# Substitutions in a minibinder against aspartate kinase

The target was aspartate kinase from Pseudoalteromonas.

Target sequence: MAGINELSRLLKEISPQLDSTPYVFCTVDKPLLECLTLDPIATFVEHEGLTLVVKQSVADAHELAYSCVMNKITLQVHSSLEAVGLTAAFSNALKEVNVSANVFAGFYHDHIFVPADDASKAISAIQNLAT

Starting binder sequence: SIRADLTRRLTDVIARLKAIDPRNAEGYERQYDIGMRLIKKGKFKRALQIVLVARRALAEKEAAQ

Predicted complex (target, then binder):
């Protein structure tokens, strides 16, 4: 069964990498093309507006509203959109140490945005999944 | 006035966020400064956005207590 054996392999190779860049989540009432100069690393279209993930410095310079400063953790193992359980495993590990996680399933890797103050705790919790 | 109302709402919500979530106090202070600057410029719709995002964050923090 690819799910169980694949999950075990993914967890042993999970290898979280911290990007200490301060990112923020914003929402804007503008089309994506008008937001490209903000250099967003992620976007999501919602009924209420366009979600942007941008550097805090960019949000400040453009006077955008945000509430929490995040760091990005990238799981160096290549993601599998068909693998069962990986997202549940790292989300539960973060829950157990009381860290809020915002997951982005990229084409190659899973990425997790966590509050900047929780970054060290988050890294440790995810690393422990390999043991 | 609109200025007075927004100033009061912004000040209150940021103070409450700093109290309930002191680990993010620096970020909340930056948002306060931006909101006050927008109020001084008369950009009230944008200042209101700062207030509303902060109120949503406060509600989420209070629900997590």
């Amino acid at each position: 069964m690819a799910g169980i054996n694949e999950l075990s392999r993914l967890l042993k190779e999970i290898s979280p990498q911290l990007d200490s860049t301060p990112y923020v989540f914003c929402t804007v009432d503008k089309p994506l093309l008008e937001c490209l100069t903000l250099d967003p690393i992620a976007t999501f279209v919602e009924h209420e507006g366009l979600t942007l993930v941008v550097k805090q410095s960019v949000a400040d310079a453009h006077e955008l509203a945000y509430s929490c400063v995040m760091n990005k953790i990238t799981l160096q193992v290549h993601s599998s959109l068909e693998a069962v359980g990986l997202t549940a495993a790292f989300s539960n590990a973060l829950k157990e140490v009381n860290v809020s996680a915002n997951v982005f399933a990229g084409f190659y890797h899973d990425h997790i945005f966590v509050p900047a103050d929780d970054a060290s705790k988050a890294i440790s919790a995810i690393q422990n999944l390999a043991t | 006035s609109i200025r007075a109302d927004l100033t009061r709402r912004l000040t209150d919500v940021i103070a409450r966020l700093k109290a309930i979530d002191p680990r993010n106090a620096e970020g909340y202070e930056r948002q306060y400064d931006i909101g006050m600057r927008l109020i001084k410029k008369g950009k009230f719709k944008r200042a209101l956005q700062i207030v509303l995002v902060a109120r949503r964050a406060l509600a989420e923090k209070e629900a997590a207590q």

All structures and binding effects described here were predicted by computation, and none was measured.

## Mutant 1

With R37Q, L38M and A57G, the modelled interface deteriorated sharply from the starting design, which remained the incumbent. In binder helix 2, Arg37 had formed a salt bridge with target Glu63, and Leu38 had rested against the same residue. The mutant could not be placed reliably. Lost charge pairing may have contributed, as may a flexible glycine in helix 3.

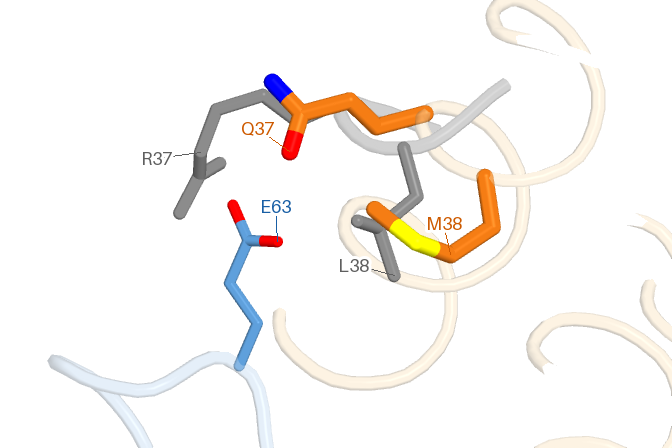
R37Q and L38M near target Glu63, with old side chains gray, new ones orange and target residues blue. Only one of the repeated predictions is pictured each time, with dashes for its possible hydrogen bonds; the text goes by what most predictions agree on, which may be fewer bonds.

## Mutant 2

R30T and V53I caused a large deterioration. Binder Arg30 had paired with target Asp60, while Val53 in helix 3 had lain against target loop residues Ala65 and Tyr66. Threonine could not supply that salt bridge, and isoleucine added bulk, but the uncertain pose left their effects unresolved.

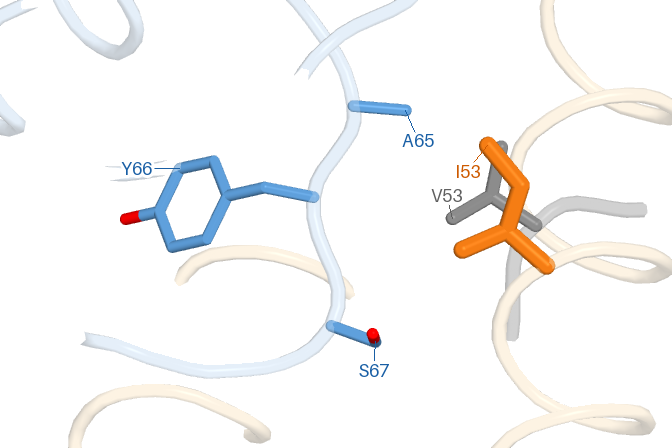
V53I beside target Ala65, Tyr66 and Ser67.

## Mutant 3

After N24V, G27K and R30L, the modelled interface deteriorated markedly. Binder loop residue Asn24 and helix 2 residue Gly27 had only grazed the target. No dependable pose emerged, although losing the charge that paired with target Asp60 was again a plausible cost.

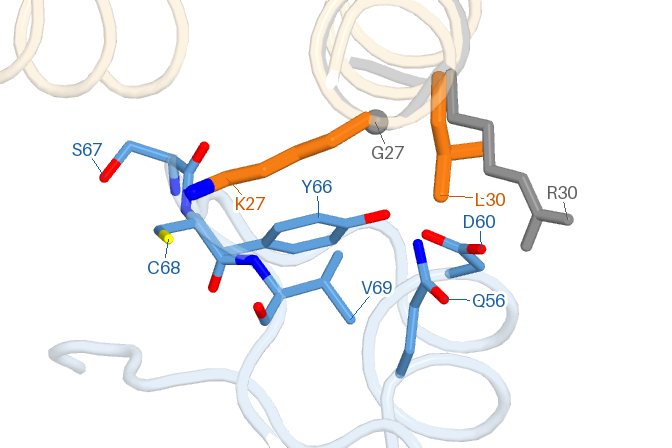
R30L and G27K overlaid on the incumbent's pose, near target Gln56, Asp60 and Tyr66 to Val69.

## Mutant 4

Combining N24D, R30Y and L38F produced a steep deterioration and no reliable placement. Aromatic rings replaced the binder side chains that had met target Asp60 and Glu63. The new aspartate may also have been repelled by nearby target Asp117.

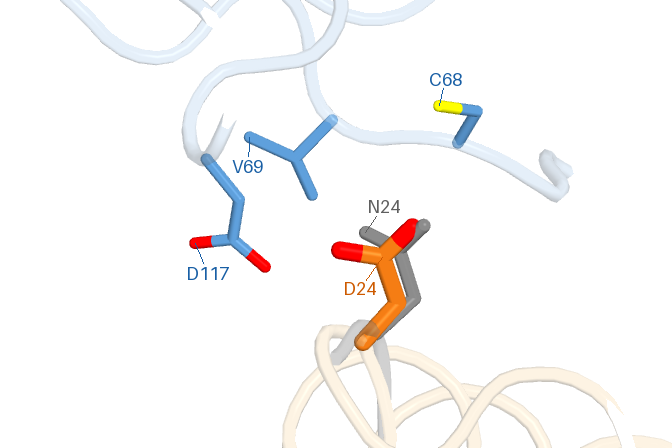
N24D overlaid on the incumbent's pose, near target Cys68, Val69 and Asp117.

## Mutant 5

R23Y, R46V and A57Q made the modelled interface deteriorate greatly. Binder loop residue Arg23 had paired with target Asp118. Arg46, in helix 3, had hydrogen-bonded to the backbone of target His62 and Glu63 and formed a salt bridge with the latter. Removing both charges may explain why no clear pose remained.

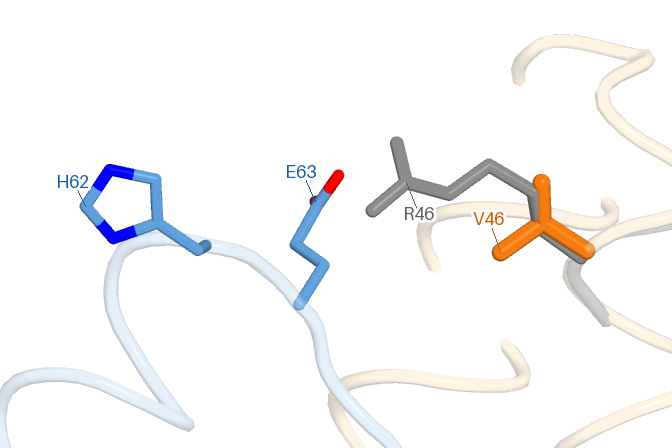
R46V overlaid on the incumbent's pose, beside target His62 and Glu63.

## Mutant 6

For I34Y, R46N and A57H, the deterioration was also large, and the binder's position became uncertain. Its Ile34, in helix 2, had fitted against target Asp60 and Glu63, where tyrosine may have been too bulky. Asparagine lacked both the reach and the charge of binder Arg46.

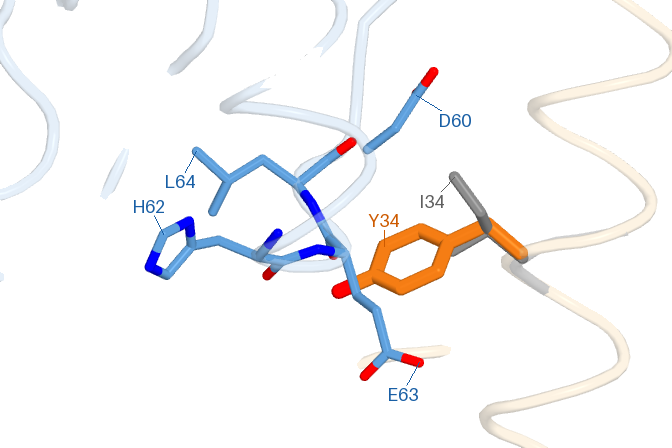
I34Y overlaid on the incumbent's pose, among target Asp60, His62, Glu63 and Leu64.

## Mutant 7

K41A, Q49M and V53A led to a severe deterioration, without a trustworthy pose. Binder Lys41, in helix 2, had paired with target Glu63, whereas Gln49 had scarcely reached target Thr27 and Ala65. The alanines presumably gave up that salt bridge and some of binder Val53's packing against the target loop.

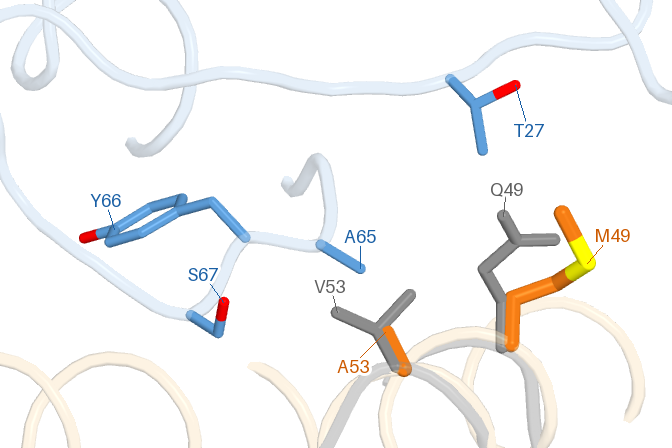
Q49M and V53A overlaid on the incumbent's pose, near target Thr27 and Ala65 to Ser67.

## Mutant 8

With N24L and K41Y, the modelled interface deteriorated sharply. Leucine put a nonpolar group at a peripheral binder loop position, and tyrosine removed a positive charge beside target Glu63. The mutant could not be located with confidence, and either substitution could have been responsible.

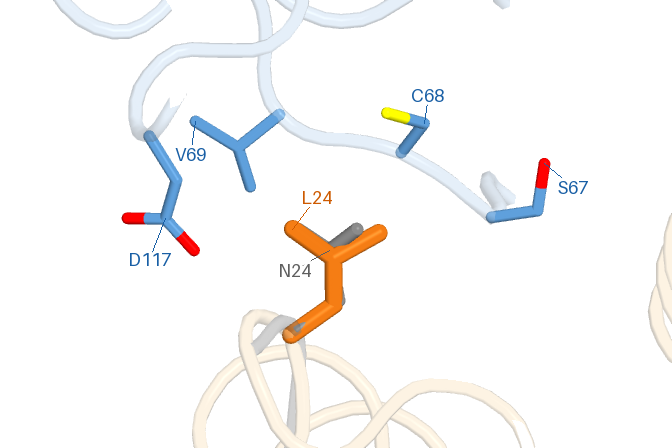
N24L overlaid on the incumbent's pose, near target Ser67, Cys68, Val69 and Asp117.

## Mutant 9

R37M and R46K brought a clear, though less severe, deterioration. Both binder arginines had formed salt bridges with target Glu63. Methionine was neutral, and lysine kept the charge with fewer hydrogen-bonding groups, suggesting a poorer polar network, but the pose was too uncertain to show this.

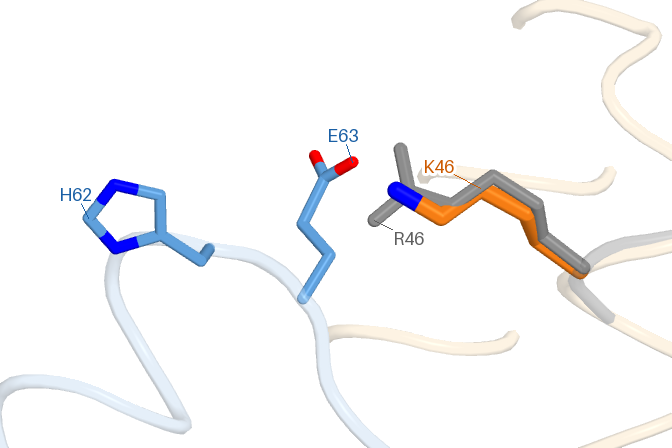
R46K beside target His62 and Glu63.

## Mutant 10

When K41M and R46Q were combined, the modelled interface deteriorated greatly and no dependable pose was found. Both binder side chains stayed fairly long but lost their charge, which suggested that length alone did not satisfy target Glu63.

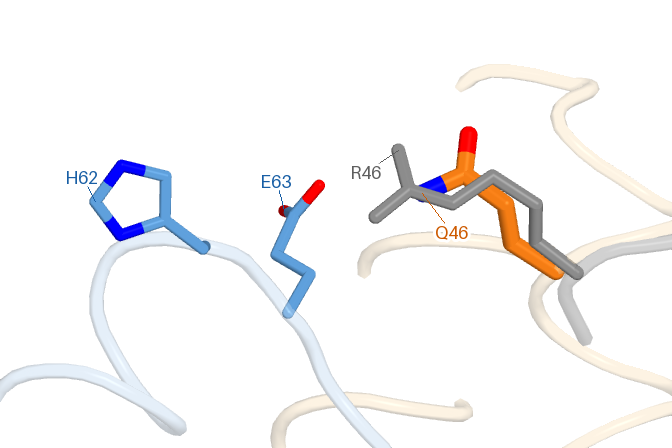
R46Q beside target His62 and Glu63.

## Mutant 11

Q31R and K41R gave a plain deterioration, leaving the starting design as the incumbent. Binder Gln31, in helix 2, had hydrogen-bonded to the backbone of target Leu64 and Tyr66. Its amide could both donate and accept hydrogen bonds, whereas an arginine side chain could only donate. That may have mattered more than the charge-preserving K41R, although no reliable pose was available.

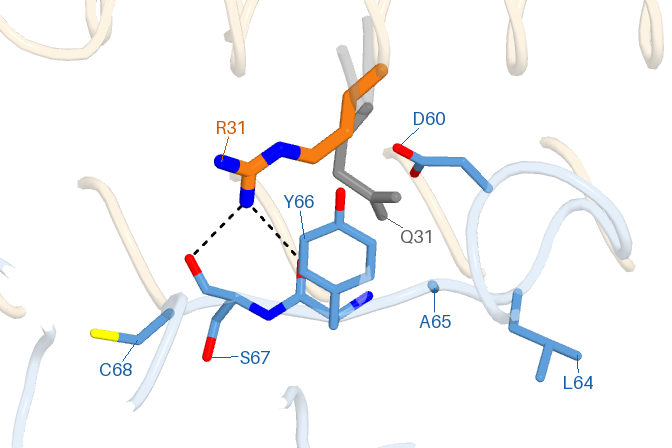
Q31R near target Asp60 and Leu64 to Cys68.

## Mutant 12

With K41R and I50F, the modelled interface improved, and both substitutions passed into the new incumbent. Binder Arg41 kept the salt bridge to target Glu63. In helix 3, Ile50 had contacted only target Ala65, but Phe50 spread across Glu63, Leu64 and Ala65, while binder Leu38 lost its contact with Glu63. The ring's broader coverage of the loop was the likely benefit, although I50F was not tested alone.

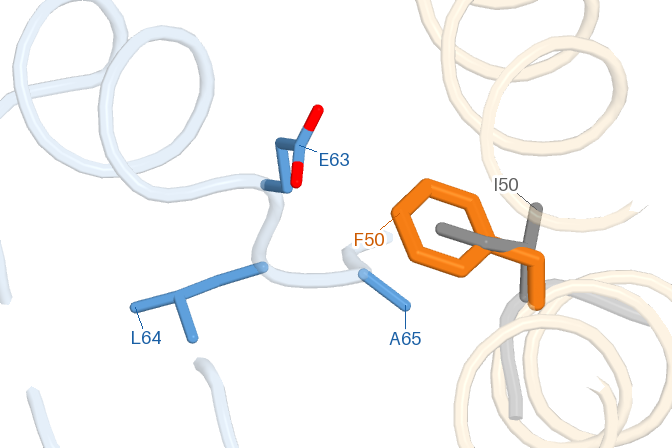
I50F beside target Glu63, Leu64 and Ala65.

## Mutant 13

Adding G27M, E29Q and R46K improved the modelled interface greatly, and this mutant became the incumbent. Binder Gly27 had made no steady contact, whereas Met27 lay along target Tyr66, Ser67, Cys68 and Val69. Binder position 29, also in helix 2, had no stable target contact before or after.

Binder Lys46 kept the backbone hydrogen bond to target His62 but only rested against Glu63, losing the salt bridge and hydrogen bond there. Elsewhere, binder Arg30 and Leu38 gained packing against target Asp60 and Glu63, respectively, and binder Gln31 lost its hydrogen bond to target Leu64. Flexible, nonpolar methionine plausibly helped by covering unused loop surface, but its contribution was not isolated.

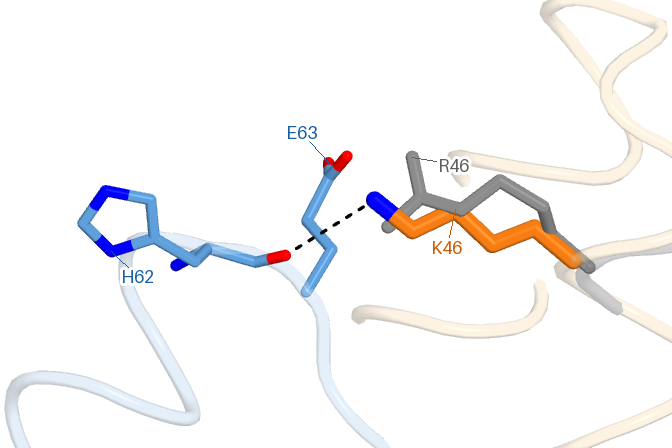
R46K next to target His62 and Glu63.

## Mutant 14

R37E and V53N caused a large deterioration from the new incumbent, with no credible placement. Reversing the binder's charge probably turned attraction to target Glu63 into repulsion. Asparagine also put a polar amide where binder Val53 had sat against target Ala65, Tyr66 and Ser67.

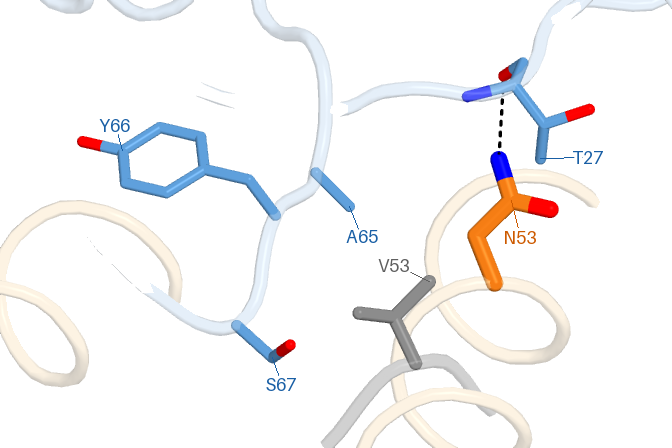
V53N near target Thr27, Ala65, Tyr66 and Ser67.

## Mutant 15

After R30S, I34V and R37Q, the modelled interface deteriorated steeply. Binder helix 2 lost charged partners for target Asp60 and Glu63, and the nonpolar side chain between them shrank. The pose was unresolved, so these remained inferred causes.

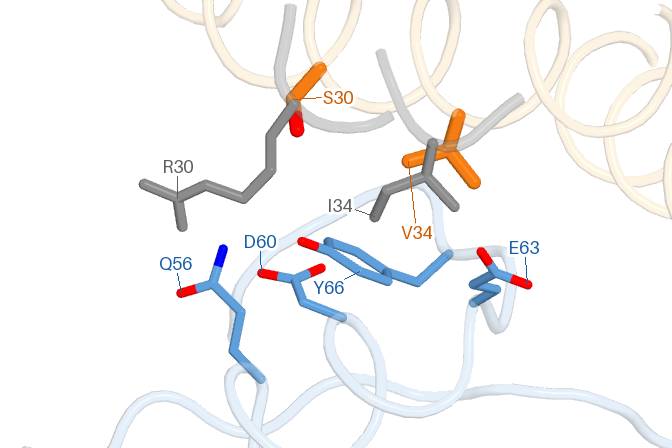
I34V and R30S near target Gln56, Asp60, Glu63 and Tyr66.

## Mutant 16

R30Q and Q49L produced a large deterioration, and the incumbent stood. Binder Gln30 lost arginine's salt bridge and packing with target Asp60 and merely brushed Gln56. In helix 3, Leu49 stayed as marginal to target Thr27 and Ala65 as glutamine had been. Binder Gln31 also lost contact with target Ala65. The missing Asp60 interaction was the likeliest explanation.

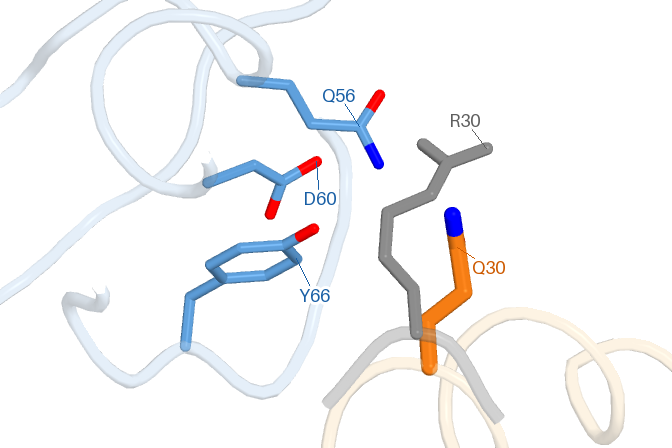
R30Q near target Gln56, Asp60 and Tyr66.

## Final design and target preferences

The best design was mutant 13, carrying G27M, E29Q, K41R, R46K and I50F. Its interface was confidently predicted and greatly improved over the start.

Final binder sequence: SIRADLTRRLTDVIARLKAIDPRNAEMYQRQYDIGMRLIKRGKFKKALQFVLVARRALAEKEAAQ

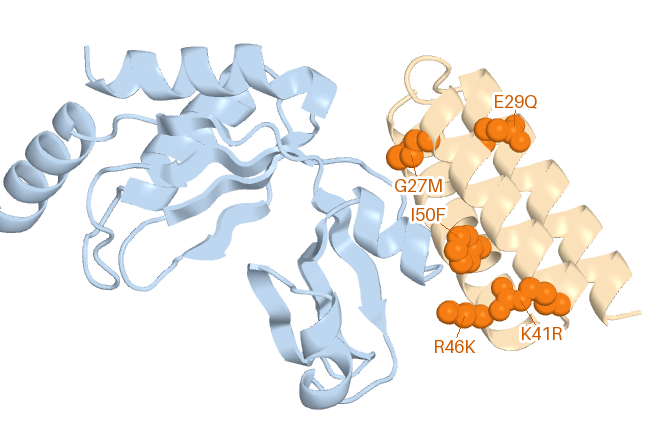
The final complex, with the target pale blue, the binder pale orange and side chains that differ from the start as orange spheres.

The predictions favored positive side chains facing the target's acidic residues: binder Arg30 at Asp60, Arg37 and Arg41 at Glu63, and Arg23, in the final model, at Asp117. Along the target loop from Glu63 to Val69, they favored broad nonpolar coverage by binder Met27 and Phe50, alongside Ile34, Leu38 and Val53. Hydrogen-bonding side chains suited the target backbone, with binder Gln31 reaching Tyr66 and Lys46 reaching His62.

They disfavored neutral replacements at binder positions 30, 37, 41 and 46, an acid facing target Glu63, and the replacements tried for binder Gln31, Ile34 and Val53. Every mutant combined substitutions, so these preferences for individual positions remained inferences.